The binding site on this transferase posed a problem of mixed chemistry. Aromatic and aliphatic side chains lay among acidic and basic ones, spread over strands and loops, so a small helical binder had to cover nonpolar surface while accommodating charges of both signs.

Target sequence: MGISYVEFEDEAGVLRRYRKHVNGRGLVATTAKVDPTAFVDPTAYVDPGAEVQRGAQIGPRAWVDRDAIVAERAVIGVNAHVGRHAVVGRNAVIGPYATVGTDARVQNGARVPRETTVADGDEYRASSEDLRRLGLAA

The starting minibinder, of 69 residues: DDDAEADRRLYAFLVELSKTMPKSDALRLLYALQDYVDVRFAGEDSERRRIELQAMFRRFRRFIRDREK

Folding the sequences together gives this model.
């Protein structure tokens, strides 16, 4: 077991410590809870207190912010931002460059389009098509 | 050092420029820069530089996102 981490200061001047995740080698804060089966791209970041559950996939340059939760098998697209305390439901797909706002929630199975912003505190609901697509894939 | 100075200047420039455009335009500009950096600094020897630049860009993204329109 080797100890390898990257440190840098955040906006408040607080030194943050990250280690490379076993699956994908992405940067995961030492206080984050990331399941070993979750994939974290080498260029992605998972911030302090965040949780990334089994089977989730964190794409290139994706950013899972402080205390956010990415539930089972959710997919976080290229350069997407899951904001502080946001919750991305099971099997949800966050499109490339999308932003899930602070305290926002993305319903299980919902597909947030590319470049879409889910406003702070809002809930993004799965469409009927999303739910049918998920049912067909399951 | 020269990289840190360049990043600081770029950040300051992007902050000022973003104030003259809608959030959506500022974000698209930022995404293009991030994509460029990912390609330009793709090599293993460039990994630290890429990480540093992307960290600065994430701080800028948060700035834009937190901005009142």

All structures and outcomes here were computed, with effects on binding estimated from how the predicted interfaces were rated. Each round was compared with the parent sequence, the best design up to that point.

## Round 1: position 35

The replacement D35E lengthened an acid on the binder's second helix that formed a salt bridge with target Arg61. Computed binding went up sharply, and the variant became the parent sequence. Yet Glu35 only grazed target Arg61, and binder Arg61 lost a hydrogen bond to target Asn79. The contacts did not explain the gain.

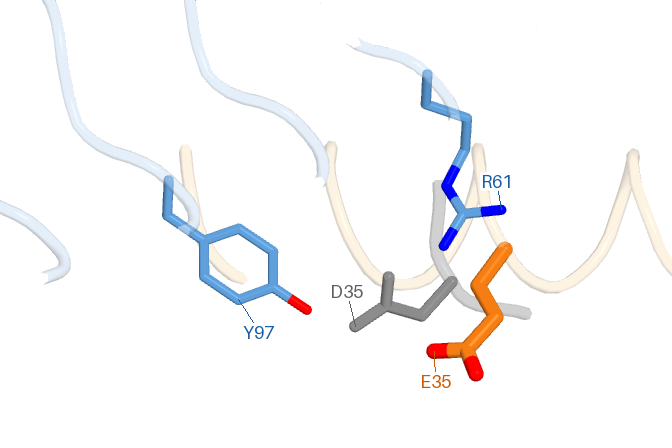
D35E near target Arg61 and Tyr97, with the old side chain gray, the new one orange and target residues blue. These views use one predicted model apiece and draw its polar contacts as dashes; the discussion ignores those that don't recur across predictions.

## Round 2: positions 31 and 34

Y31N and Q34S shortened binder Tyr31, which lay against target Asn79 and Tyr97, and binder Gln34, which hydrogen-bonded to Asn79. The pair was predicted to diminish binding greatly. No reliable pose emerged. Trimming both neighbors may have left too little support here, but neither could be blamed alone.

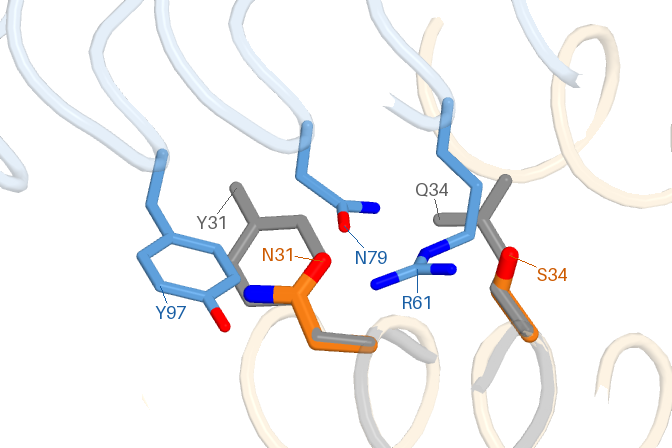
Y31N and Q34S laid onto the parent's pose, with target Arg61, Asn79 and Tyr97.

## Round 3: positions 51 and 58

On the binder's third helix, I51E replaced a residue resting on target Val6 and Leu27, and R58A one resting on target Tyr45 and Trp63. Computed binding went down steeply. In a shifted pose, Glu51 paired with target Lys20, while Ala58 touched only Tyr45. The new salt bridge apparently could not repay the lost nonpolar contact.

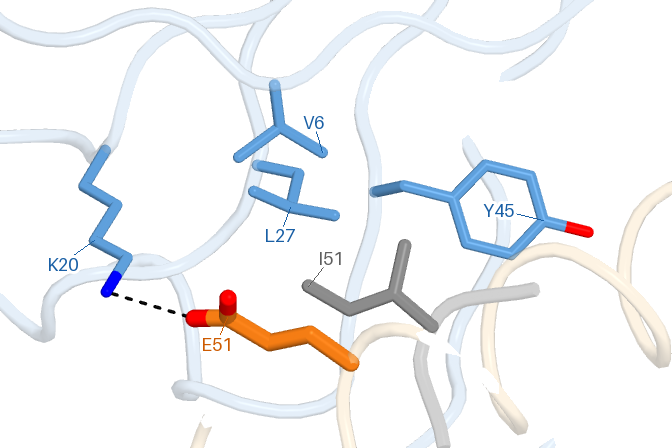
I51E with target Val6, Lys20, Leu27 and Tyr45.

## Round 4: positions 58 and 62

R58Y and R62H exchanged two binder arginines for rings. Both had touched target Trp63; Arg58 also met target Tyr45, and Arg62 paired with target Asp65. A large drop in computed binding followed. Tyr58 added contacts with target Phe8, Arg16 and Asp47, but the pose moved and His62 made no salt bridge. Lost charge pairing may have outweighed the additions.

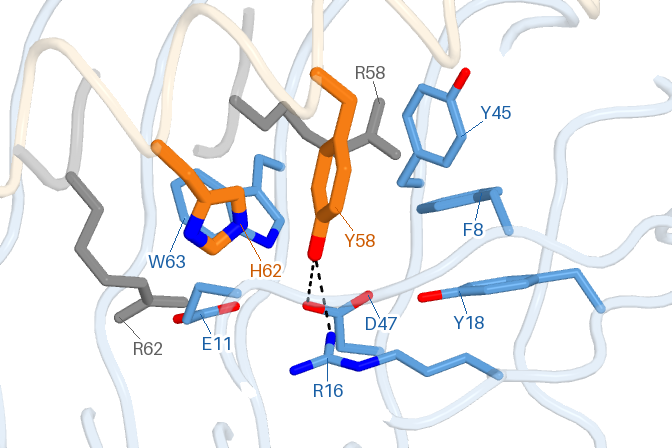
R58Y and R62H with target Phe8, Tyr45, Asp47 and Trp63.

## Round 5: positions 48 and 51

R48N removed a binder arginine hydrogen-bonded to the backbone of target Glu7, and I51L reshaped the side chain on target Val6 and Leu27. Computed binding went down. Asn48 found no lasting partner, while Leu51 kept both of its own. Either the missing bond or the altered branching could have been responsible.

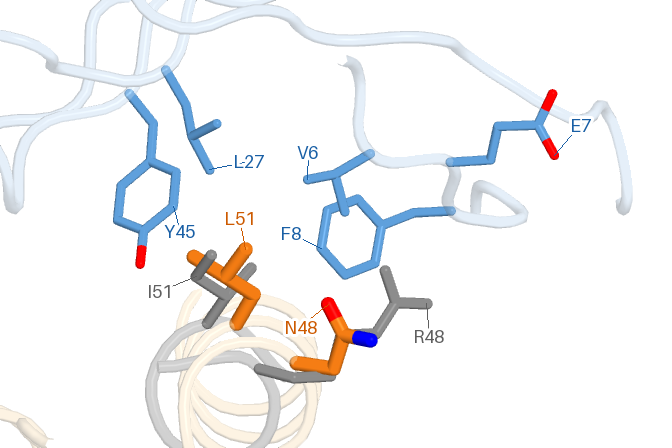
R48N and I51L with target Val6, Glu7, Phe8 and Leu27.

## Round 6: positions 31 and 35

Y31D put an acid in place of the binder ring on target Asn79 and Tyr97, while E35L removed the acid that grazed target Arg61. Together they were predicted to diminish binding severely. The complex could not be modelled with confidence, leaving the cause unresolved.

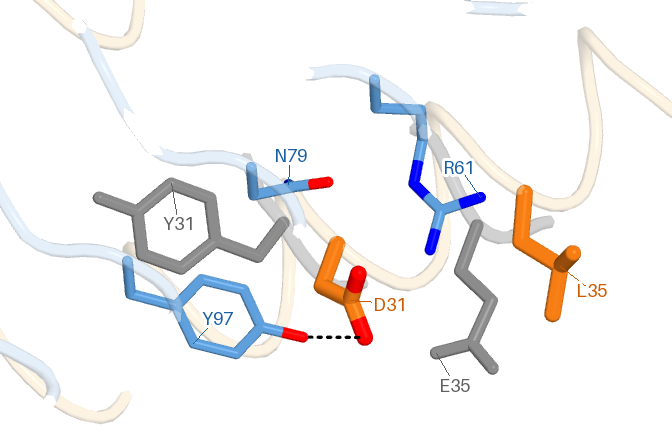
Y31D and E35L with target Arg61, Asn79 and Tyr97.

## Round 7: positions 31 and 47

Y31L and E47M introduced nonpolar chains where binder Tyr31 met target Asn79 and Tyr97 and binder Glu47 paired with target Lys20. Computed binding went far down, and the pose was uncertain. Methionine cannot form a salt bridge, nor leucine a side-chain hydrogen bond, so lost polarity was a plausible cause.

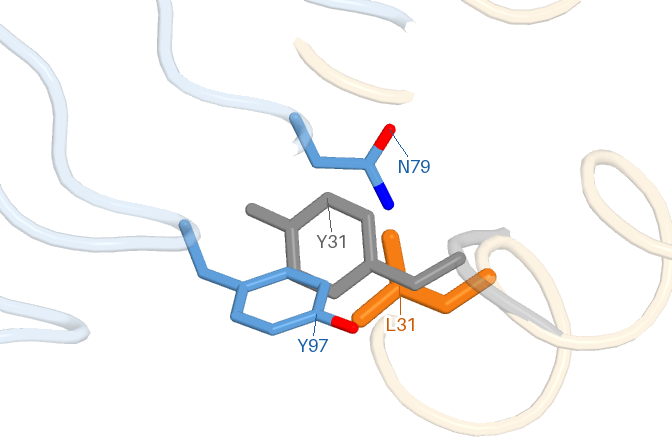
Y31L with target Asn79 and Tyr97.

## Round 8: positions 65 and 68

R65D reversed the charge of a binder residue paired with target Asp120, and E68A trimmed a loop residue with no regular target partner. This combination was predicted to boost binding and was carried forward. Asp65 hydrogen-bonded to target His81, while Ala68 stayed free. Binder Ile51 gained contact with target Phe8, and binder Arg59 with target Glu11, suggesting that the third helix sat more snugly.

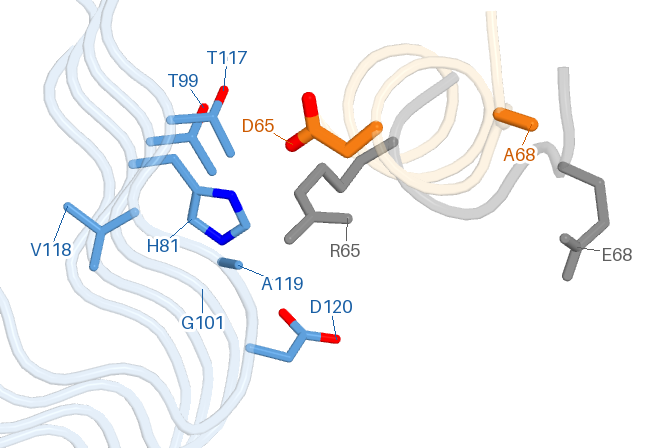
R65D and E68A with target His81, Thr99 and Asp120.

## Round 9: positions 58 and 62

R58A cut back the binder arginine on target Tyr45 and Trp63. R62W replaced the one that touched Trp63 and formed salt bridges with target Glu11 and Asp65. Computed binding went down heavily. No dependable pose was found, perhaps because an added ring could not compensate for two long, charged chains.

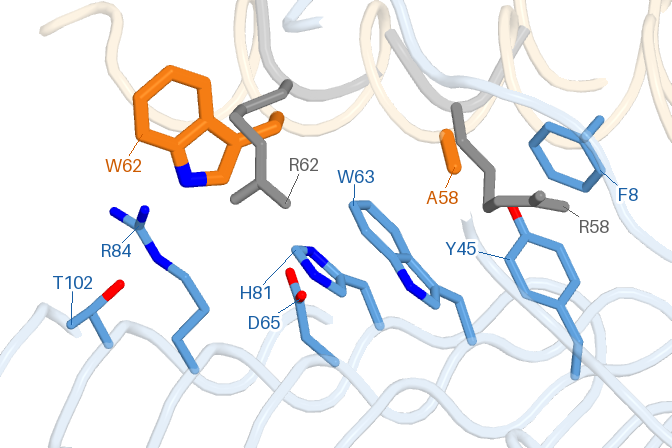
R58A and R62W with target Tyr45, Trp63, Asp65 and Arg84.

## Round 10: positions 35 and 54

E35D shortened the binder acid, by now resting on target Arg61, and Q54F replaced a binder glutamine lying on target Tyr45. The replacements were predicted to diminish binding. Asp35 made only slight contact, and Phe54 left Tyr45 for target Arg61. Binder Asp38 no longer packed against that arginine or target Thr43, so the ring may have crowded it.

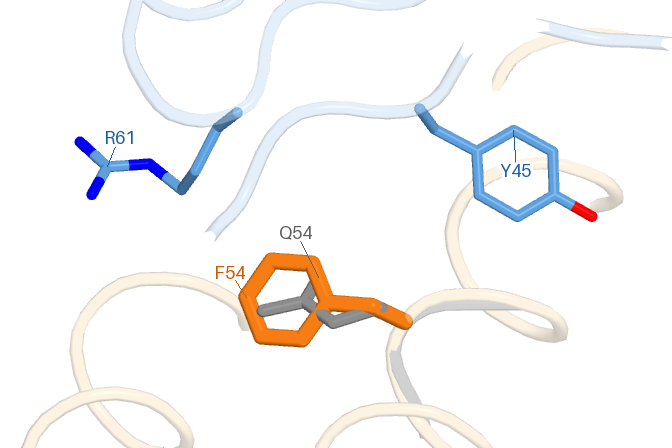
Q54F with target Tyr45 and Arg61.

## Round 11: positions 31 and 61

Y31V replaced the binder ring on target Asn79 and Tyr97. R61I replaced a binder arginine that lay on target Trp63 and hydrogen-bonded to target Thr99 and the backbone of Asn79 and Ala98. Computed binding went down sharply, with no credible pose. Neither branched hydrocarbon could donate hydrogen bonds, which probably mattered on this polar surface.

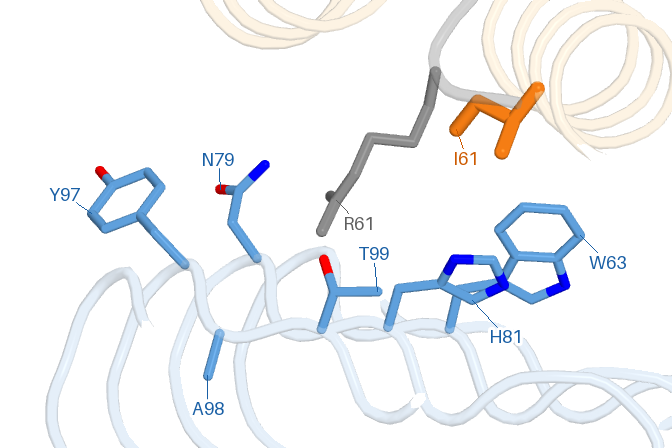
R61I with target Trp63, Asn79, Ala98 and Thr99.

## Round 12: position 58

R58W alone replaced the binder arginine spanning target Tyr45 and Trp63. It was predicted to diminish binding greatly. Trp58 retained only Tyr45, and binder Arg62 lost its salt bridge to target Glu11. A flexible, positive chain evidently suited these rings and the nearby acids better than a rigid indole.

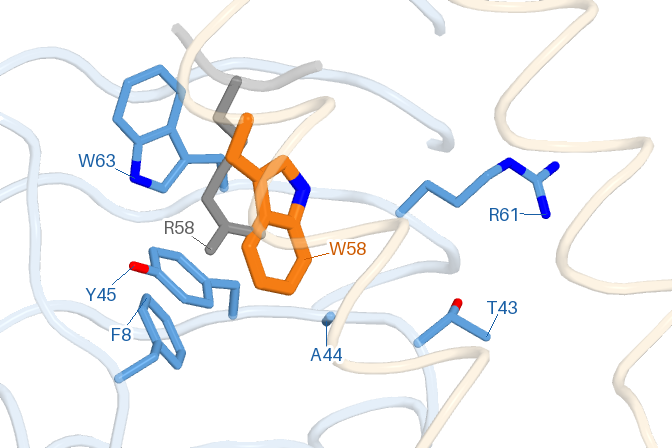
R58W with target Phe8, Tyr45 and Trp63.

## Round 13: positions 30 and 54

L30Y changed a binder residue with no persistent target contact, and Q54H changed the glutamine on target Tyr45. Computed binding went up, giving a new parent sequence. Tyr30 brushed target Trp63, while His54 both lay against Tyr45 and hydrogen-bonded to it. That dual contact may have helped, although it was not tested alone and binder hydrogen bonds to target Asn79 and His81 disappeared.

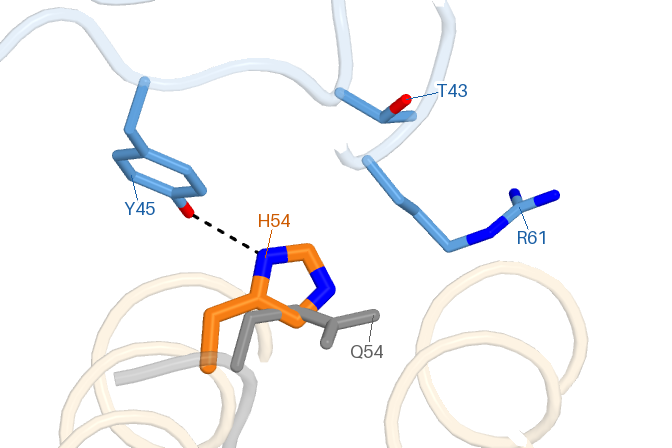
Q54H with target Thr43, Tyr45 and Arg61.

## Round 14: positions 35 and 58

E35Y replaced a binder acid that now lay on target Arg61 and hydrogen-bonded to target Asn79 and Tyr97, and R58F replaced the arginine on target Tyr45 and Trp63. The result was that computed binding went down. Phe58 kept both aromatic partners, but Tyr35 only skimmed Arg61. Lost hydrogen bonds or charges seemingly outweighed new packing elsewhere.

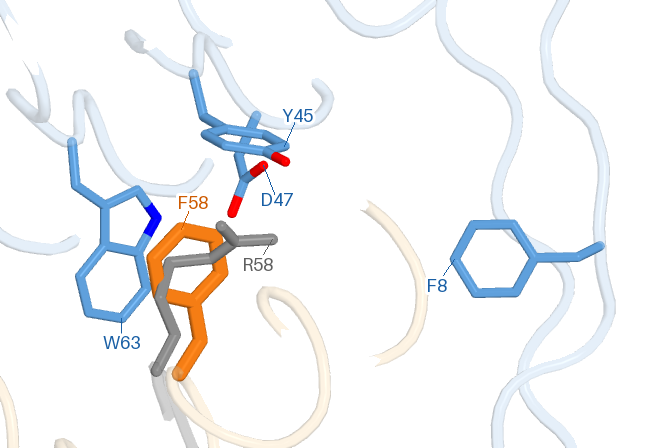
R58F with target Phe8, Tyr45, Asp47 and Trp63.

## Round 15: positions 31 and 61

Y31F removed the hydroxyl from binder Tyr31, which hydrogen-bonded to the backbone of target Tyr97. R61H shortened the binder arginine that touched target Trp63 and His81 and hydrogen-bonded to target Thr99. The pair was predicted to diminish binding. Both new rings preserved the packing but lost the hydrogen bonds, suggesting that packing alone was insufficient.

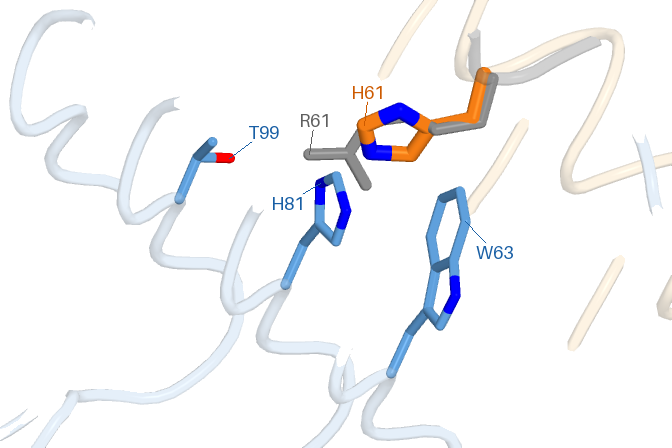
R61H with target Trp63, His81 and Thr99.

## Round 16: positions 31 and 34

Y31S shrank the binder residue on target Asn79 and Tyr97, and Q34D acidified one that lightly touched target Arg61. Computed binding went down by a wide margin. Ser31 hydrogen-bonded to Asn79 but left Tyr97, and Asp34 settled against target Arg61. The pose shifted and binder Asp38 lost its salt bridge to that arginine, possibly through competition between the acids.

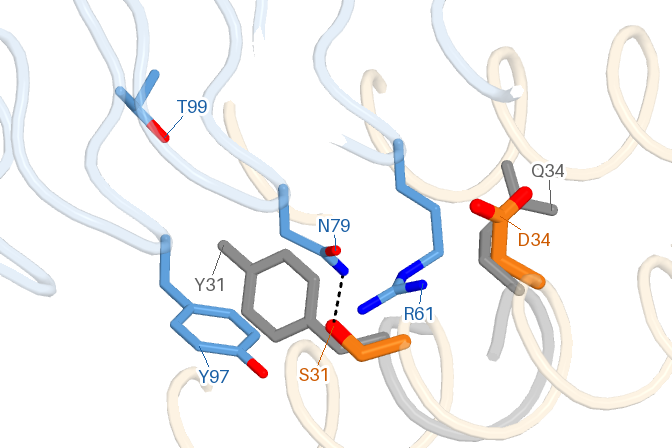
Y31S and Q34D with target Arg61, Asn79 and Tyr97.

## Round 17: positions 31 and 48

Y31N again replaced the binder ring on target Asn79 and Tyr97, this time with R48L, which removed the arginine bonded to the backbone of target Glu7. These replacements were predicted to boost binding and were kept. Asn31 touched both former partners and hydrogen-bonded to Asn79, while Leu48 grazed Glu7. The amide seemed able to combine packing with polarity, though the contrast with round 2 suggested a dependence on the surrounding sequence.

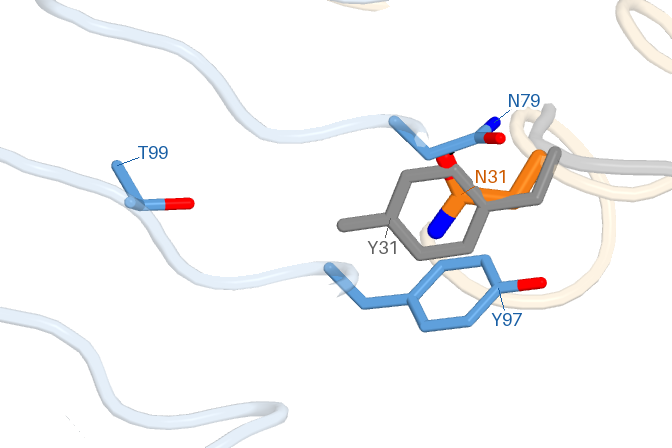
Y31N with target Asn79, Tyr97 and Thr99.

## What the target wants

The best design carried L30Y, Y31N, D35E, R48L, Q54H, R65D and E68A. Its interface was confidently modelled, and its computed binding was far above that of the start.

Its sequence: DDDAEADRRLYAFLVELSKTMPKSDALRLYNALQEYVDVRFAGEDSELRRIELHAMFRRFRRFIDDRAK

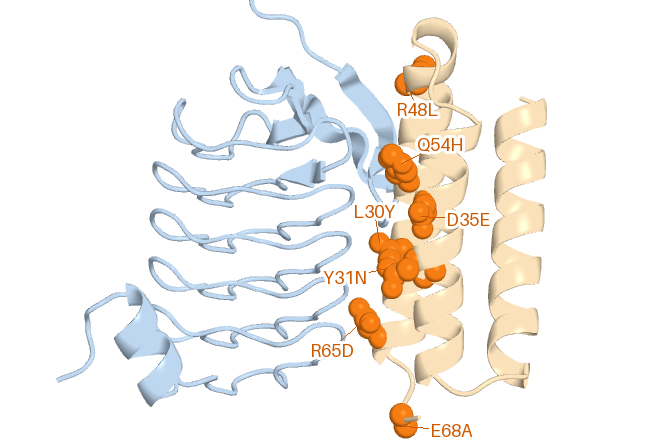
The whole final complex, with the target pale blue, the binder pale orange and side chains that differ from the start as orange spheres.

On the binder's third helix, the predictions favored arginines: Arg58 across target Tyr45 and Trp63, Arg61 hydrogen-bonding to target His81 and Thr99, and Arg62 pairing with target Glu11 and Asp65. They also favored nonpolar Ile51 against target Phe8 and Leu27, and a polar ring, His54, at target Tyr45. Binder Glu47 supplied an acid for target Lys20.

On the second helix, the preferred arrangement placed binder Glu35 and Asp38 at target Arg61. Position 31 did best with a side chain that both packed and hydrogen-bonded at target Asn79 and Tyr97, either tyrosine or, in the right setting, asparagine.

The predictions argued against trading the three central arginines for rings or short hydrocarbons, charging position 51, or making position 31 purely nonpolar. Most of these warnings came from paired replacements, and only D35E and R58W were tested alone.